# A minibinder against ClpS, side chain by side chain

## The binding face

Our starting design was a 94-residue helical minibinder, modelled against the bacterial ATP-dependent Clp protease adapter protein ClpS.

Target sequence: MDDVDIRPRLLPPYHVVLLDDDEHTYDYVIEMLRKLFGYPYEQAYQMAVEVDTMGRAVVDTTTKERAELKRDQIHSYGRDGHVRSCAGSMSSVIEPAVTA

Starting binder: ESHKEVAEEILEIVKKLQEREGTNKMHQLGLIFAEIVVENVRNDDLDRDFLNRAEKETEMLIEEFSKMDDSLSKELAELSKKALDLVREIKASQ

Predicted starting complex, target first:
Amino acid sequence: MDDVDIRPRLLPPYHVVLLDDDEHTYDYVIEMLRKLFGYPYEQAYQMAVEVDTMGRAVVDTTTKERAELKRDQIHSYGRDGHVRSCAGSMSSVIEPAVTA
Amino acid sequence: ESHKEVAEEILEIVKKLQEREGTNKMHQLGLIFAEIVVENVRNDDLDRDFLNRAEKETEMLIEEFSKMDDSLSKELAELSKKALDLVREIKASQ
């Protein structure tokens, strides 16, 4: 019997997770999220606050390949020029998302 | 219209206070959220869900600034009160 449970035939999604640090301003995080993901200003603001308060935030959920691209874009975005001690980009990881 | 005039007034204050902004994260949040309110008013992006979130956020910012005693935090509290009054006035008009 061909069970019509659709969930096994979907490609598993991946979360792009942004990790907090003390080397980047809110303006940096918001502008990066708007540029890389196209978020409205308030939504990017909410994500930036979540990263700061929770230490991490899921900033996108997409295919594995696109998640890898976004993680790499975050890693290559560059230093925050407003922070003298900032040496580079923020950190990001991807992780499998469990969907029903 | 009156809401957009108030939003421009808020933006002028934001620009002035940004010249004094340092690395304090609460100061950054206050200035950024005031700009978010201004941007939404300018673009007529004023749905009820946004207005509810903005009211809650500005109330939280005012409370946090009340715990701080530096001069910039006091001015940011006043800016946030002005933004809150604008948000509430818009909500009442809908």

Every structure here was computed, and every verdict on binding was a prediction drawn from the modelled interface, with nothing measured.

The binder laid its second helix across the target's Tyr26, Tyr41 and Tyr45, meeting those rings with Leu29, Ile32, Phe33 and Ile36. At one end, the binder's Lys25 reached the target's Asp22 and Asp52. Alongside, the binder's third helix faced the target's Glu42 and Tyr45. Each candidate made one change to the current lead, meaning the best design so far, and was compared with it.

## Around the target's Tyr26, Glu42 and Tyr45

We began with K25Y. The binder's Lys25 formed salt bridges with the target's Asp22 and Asp52 and rested against Tyr26. The change was expected to reduce affinity sharply. No reliable bound arrangement emerged, but a neutral ring would presumably have forfeited the attraction to those acidic side chains.

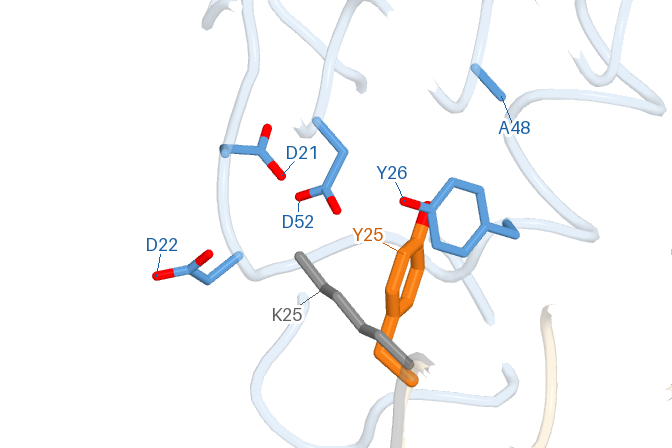
K25Y is shown near Asp22, Tyr26 and Asp52, with the old side chain in gray, the new one in orange and target residues in blue. The close-ups each come from a single predicted structure, whose polar contacts are dashed; the text follows the consensus of the predictions, so the two can differ.

A helical turn along, L29V shortened a binder leucine that lay against the target's Tyr26 and Tyr45. This candidate was less likely to bind, by the model. Its placement was uncertain, though valine may have been too short to reach both rings, and it also suits a helix less well.

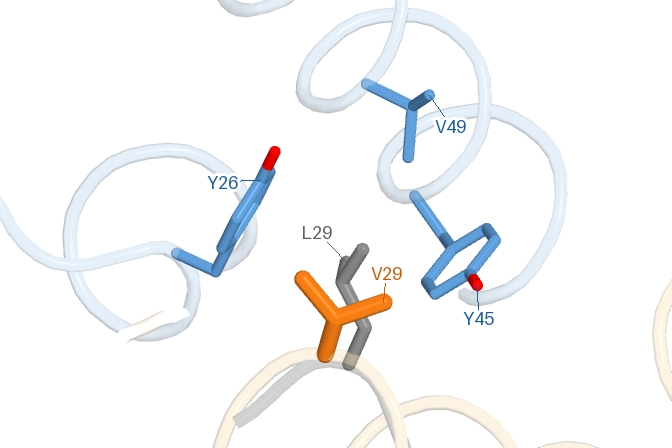
L29V is shown with the target's Tyr26, Tyr45 and Val49.

F33M replaced the binder ring that leaned on the target's Tyr45 with a flexible chain. That was computed to be unfavorable. The new contacts could not be read with confidence; perhaps methionine, although hydrophobic, was a poor substitute for one aromatic ring meeting another.

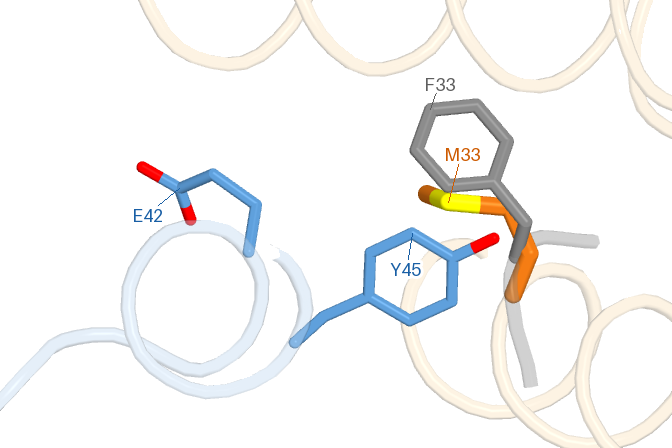
F33M appears beside the target's Glu42 and Tyr45.

On the binder's third helix, F50Y added a hydroxyl to a ring that touched the target's Glu42. The addition was predicted to be severely damaging, and the starting design remained the current lead. There was no dependable model of this complex, and the original contact did not explain so large a penalty.

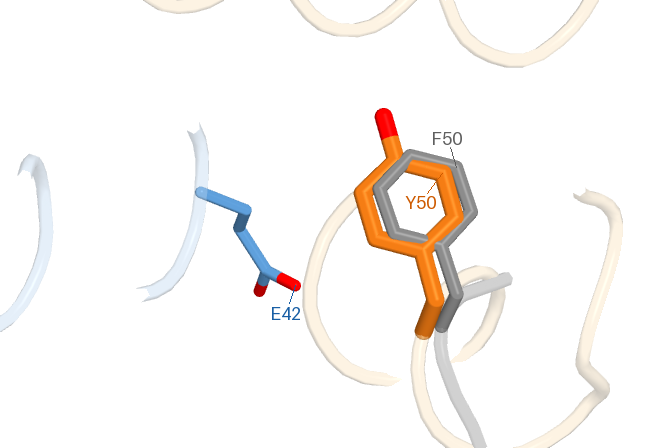
F50Y is drawn next to the target's Glu42.

L29M exchanged the binder's branched leucine, against the target's Tyr26 and Tyr45, for a longer, unbranched side chain. It was expected to enhance affinity, and this candidate became the current lead. Met29 kept both tyrosine contacts and also reached the target's Val49. Its length and flexibility probably let it fill that hydrophobic space more completely, and it was carried forward.

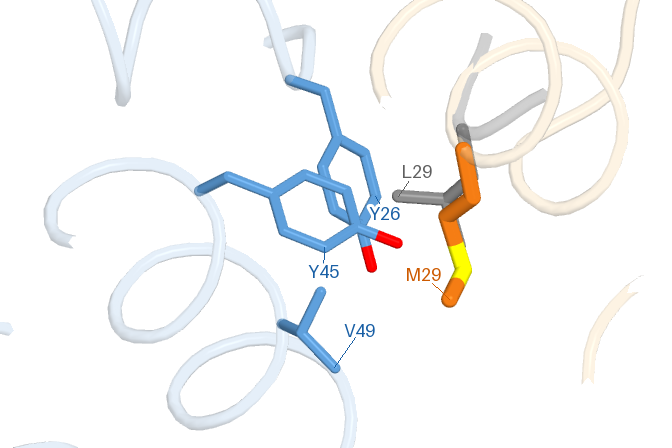
L29M is shown among the target's Tyr26, Tyr45 and Val49.

## The target helix bearing Glu42 and Tyr45

The binder's Glu57, on the third helix, lay against the target's Tyr45 and hydrogen-bonded to it. E57F put a phenyl ring there and was expected to hurt badly. The model gave no trustworthy placement. Phenylalanine could not have kept that hydrogen bond, which suggests that this side of the tyrosine was better served by a polar partner.

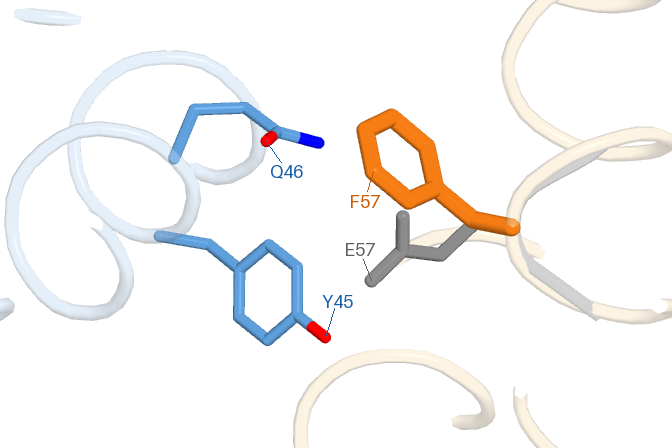
E57F appears with the target's Tyr45 and Gln46.

I36K placed a positive charge where the binder's Ile36 nestled against the target's Tyr41, Glu42 and Tyr45. By the model, the candidate was far less likely to bind. Its contacts were unresolved, but any attraction to Glu42 was apparently outweighed by the loss of a compact hydrophobic group beside the rings.

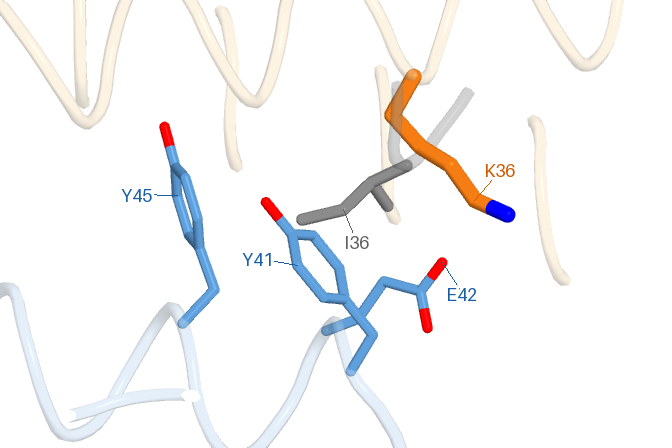
I36K is drawn against the target's Tyr41, Glu42 and Tyr45.

Next came R53L, at a third-helix arginine of the binder that formed a salt bridge with the target's Glu42. This was computed to be strongly unfavorable. No clear binding geometry came out, and the simplest reading was that leucine had nothing to offer the carboxylate in place of the lost charge.

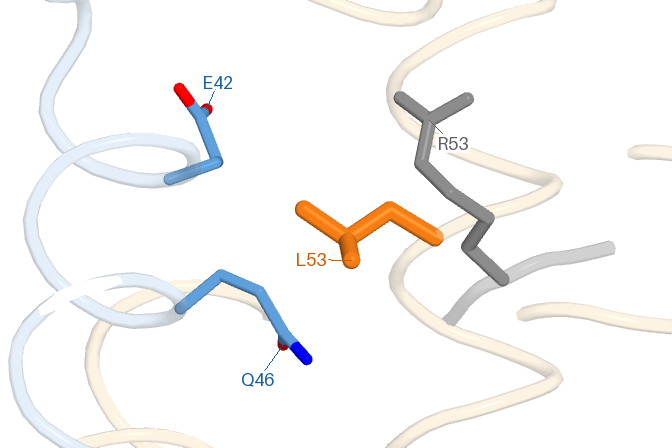
R53L is shown near the target's Glu42 and Gln46.

## The Tyr26 end of the site

M29A trimmed the binder's methionine, which touched the target's Tyr26, Tyr45 and Val49, to a methyl group. It was expected to reduce affinity greatly. Ala29 reached only Tyr26, and although the binder's Lys25 gained a salt bridge to the target's Asp20, that did not compensate. As with valine, the likely trouble was unfilled space.

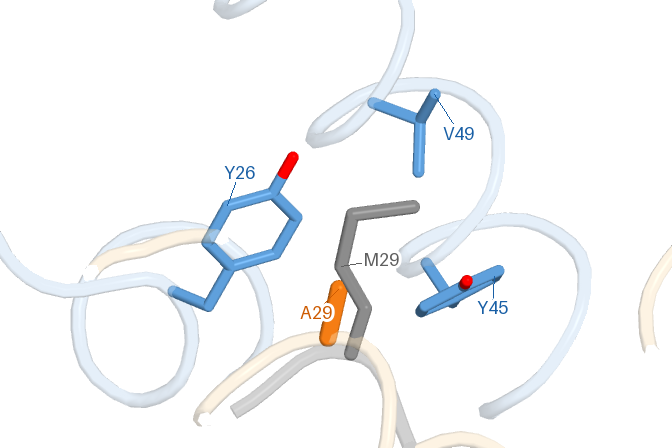
M29A appears with the target's Tyr26, Tyr45 and Val49.

Next door, the binder's Gln28 rested on the target's Tyr26 and hydrogen-bonded to its backbone. The change here, Q28R, was predicted to be highly damaging. Where the arginine would sit remained unclear. A backbone hydrogen bond demands a particular distance and angle, and the longer side chain may have been unable to meet them.

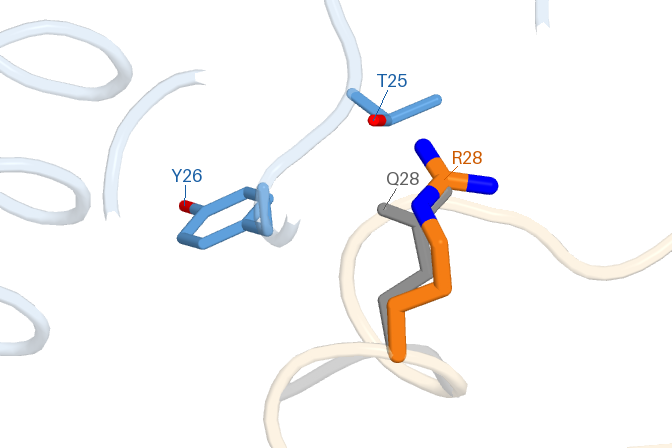
Q28R is drawn beside the target's Thr25 and Tyr26.

M29Y brought an aromatic ring into the space that the binder's methionine occupied among the target's Tyr26, Tyr45 and Val49. The model made this candidate much less likely to bind, so Met29 stayed. It yielded no convincing complex. With smaller residues also disfavored, I would infer that the site needed reach in a slender, adaptable shape, which a rigid ring lacked.

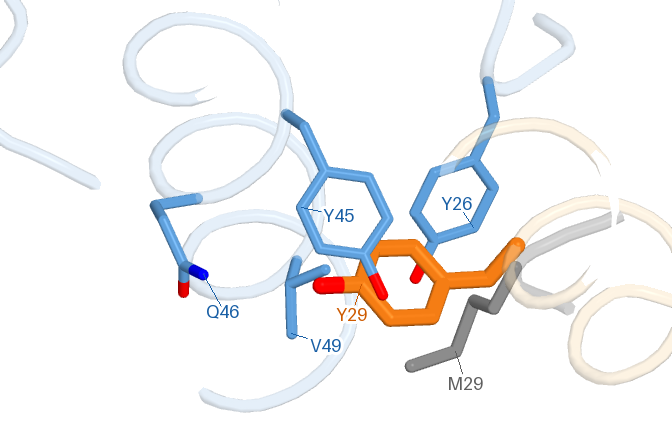
M29Y is shown with the target's Tyr26, Tyr45, Gln46 and Val49.

## Along the target's Tyr41 and Tyr45

F33N swapped the binder's phenylalanine, lying on the target's Tyr45, for a small polar amide. The swap was expected to hurt a great deal. Although the resulting interface was uncertain, asparagine probably gave up both the ring and the hydrophobic coverage that methionine had partly preserved.

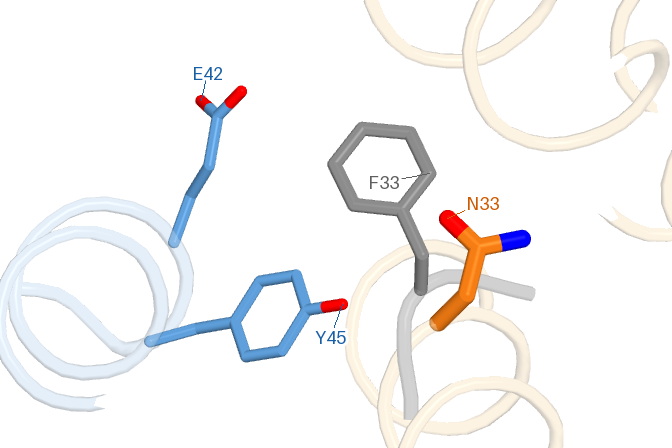
F33N appears next to the target's Glu42 and Tyr45.

Farther along the binder's second helix, Glu39 touched the target's Tyr41, and E39Y made it a tyrosine too. The result was computed to be very unfavorable. The candidate could not be placed reliably, and the contact with Tyr41 alone did not say why. Losing a negative charge near the target's Arg34 may have contributed.

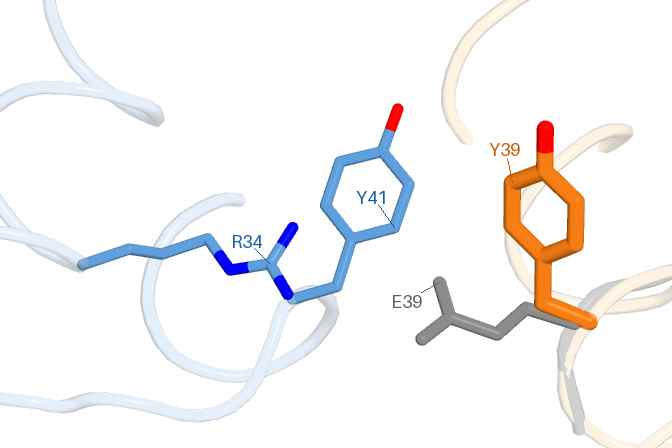
E39Y is drawn with the target's Arg34 and Tyr41.

I32N altered the middle of that helix, where the binder's Ile32 fitted among the target's Tyr26, Ile30, Tyr41 and Tyr45. It was expected to reduce affinity steeply. No firm picture of the new contacts emerged. Burying an amide in such hydrophobic surroundings would probably have cost it its bonds to water while returning little packing.

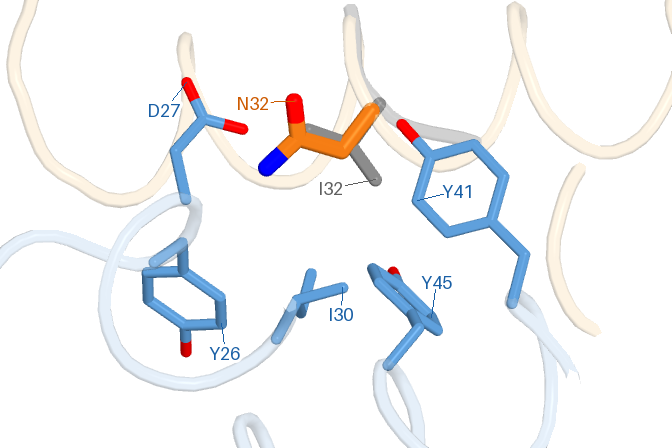
I32N is shown amid the target's Tyr26, Asp27, Ile30, Tyr41 and Tyr45.

With I36Y, a larger, aromatic residue took over from the binder isoleucine that met the target's Tyr41, Glu42 and Tyr45. This was predicted to be very damaging. The bound geometry was doubtful, but the ring may have been too bulky. Taken with lysine, it pointed to a preference for a compact, nonpolar side chain.

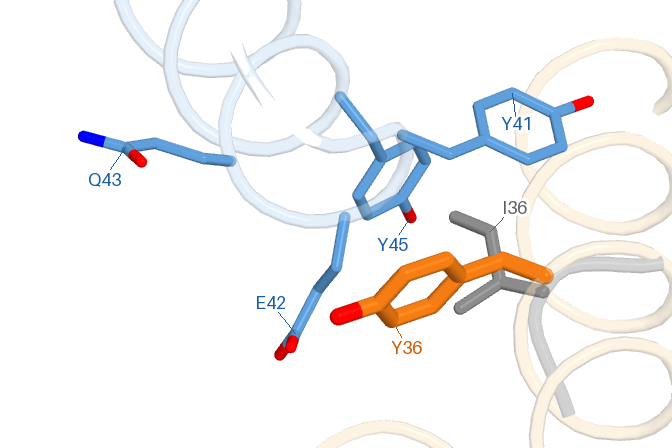
I36Y appears alongside the target's Tyr41, Glu42, Gln43 and Tyr45.

E35F replaced the binder's Glu35, which hydrogen-bonded to the target's Tyr41 and lay against it. The candidate was far less likely to bind, according to the model. Its interface was poorly defined. As at position 57, a phenyl ring seemed unable to make up for a lost hydrogen bond to a target tyrosine.

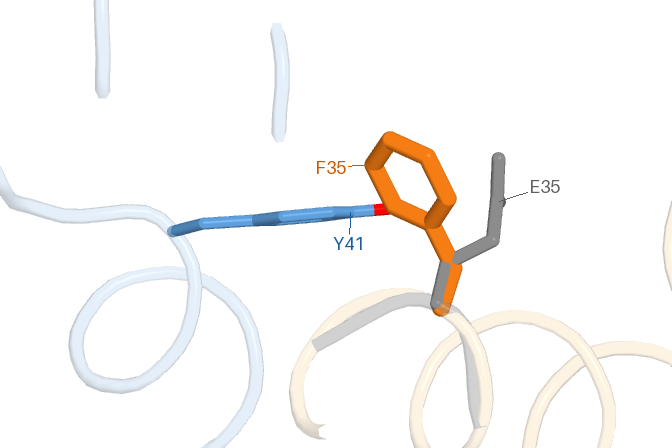
E35F is drawn beside the target's Tyr41.

## The flanks of the aromatic patch

F33Y added a hydroxyl to the binder's Phe33, whose ring rested on the target's Tyr45. The change was predicted to be advantageous, and it joined Met29 in the current lead. Tyr33 stayed on Tyr45 while also touching the target's Glu42 and hydrogen-bonding to it. Unlike methionine or asparagine, it preserved the ring, and the added polar contact probably supplied the gain. Notice that the same substitution had been disfavored at position 50, also beside Glu42, so a nearby carboxylate was no guarantee.

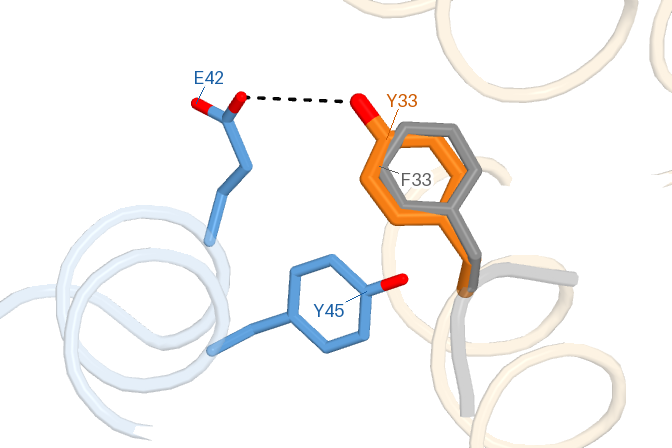
F33Y is shown with the target's Glu42 and Tyr45.

On the binder's first helix, Q18R changed a glutamine that had no consistent contact with the target. It was expected to help, and it was kept. Arg18 formed a salt bridge with the target's Asp27. The long, positive side chain apparently spanned a gap that glutamine had not, pairing with an acid at the rim of the site.

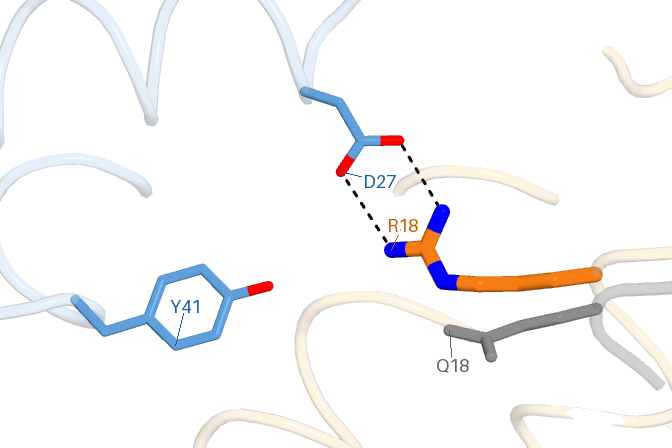
Q18R appears near the target's Asp27 and Tyr41.

## The whole interface

The best design of the series carried Q18R, L29M and F33Y, and by the model it was far more likely to bind than the starting design.

Final binder: ESHKEVAEEILEIVKKLREREGTNKMHQMGLIYAEIVVENVRNDDLDRDFLNRAEKETEMLIEEFSKMDDSLSKELAELSKKALDLVREIKASQ

Its interface was predicted with confidence. The binder's Arg18 paired with the target's Asp27, Tyr33 hydrogen-bonded to the target's Glu42, and Glu39 formed a salt bridge with the target's Arg34. Met29 still lay against the target's Tyr26 and Tyr45, although its contact with Val49 was no longer seen, so that contact may not have been the source of its advantage.

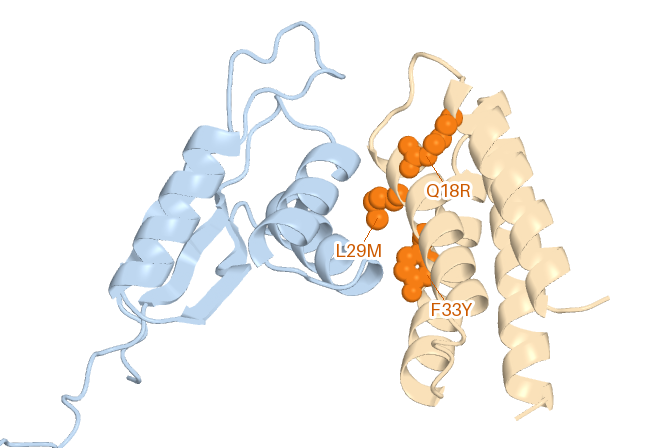
The whole final complex is shown with the target in pale blue, the binder in pale orange and the side chains that differ from the start as orange spheres.

So what did ClpS want from a binder? At the center, the predictions favored closely fitted hydrophobic side chains against the target's tyrosines: a long, flexible methionine at binder position 29, isoleucines at 32 and 36, and an aromatic ring at 33, preferably a tyrosine able to reach the target's Glu42. At position 50, they preferred phenylalanine to tyrosine.

Around that center, they favored matched polar partners. On the binder, that meant Gln28 for the backbone of the target's Tyr26, and Glu35 and Glu57 for its Tyr41 and Tyr45. It also meant positive side chains at 18, 25 and 53, facing the target's Asp27, Asp52 and Glu42 respectively, and a glutamate at 39 near its Arg34.

The predictions argued against shrinking the central side chains, replacing them with amides or charges, putting bulky rings at 29 or 36, and trading a hydrogen bond or salt bridge for hydrophobic bulk. The changes they favored kept the existing contacts and reached a little farther.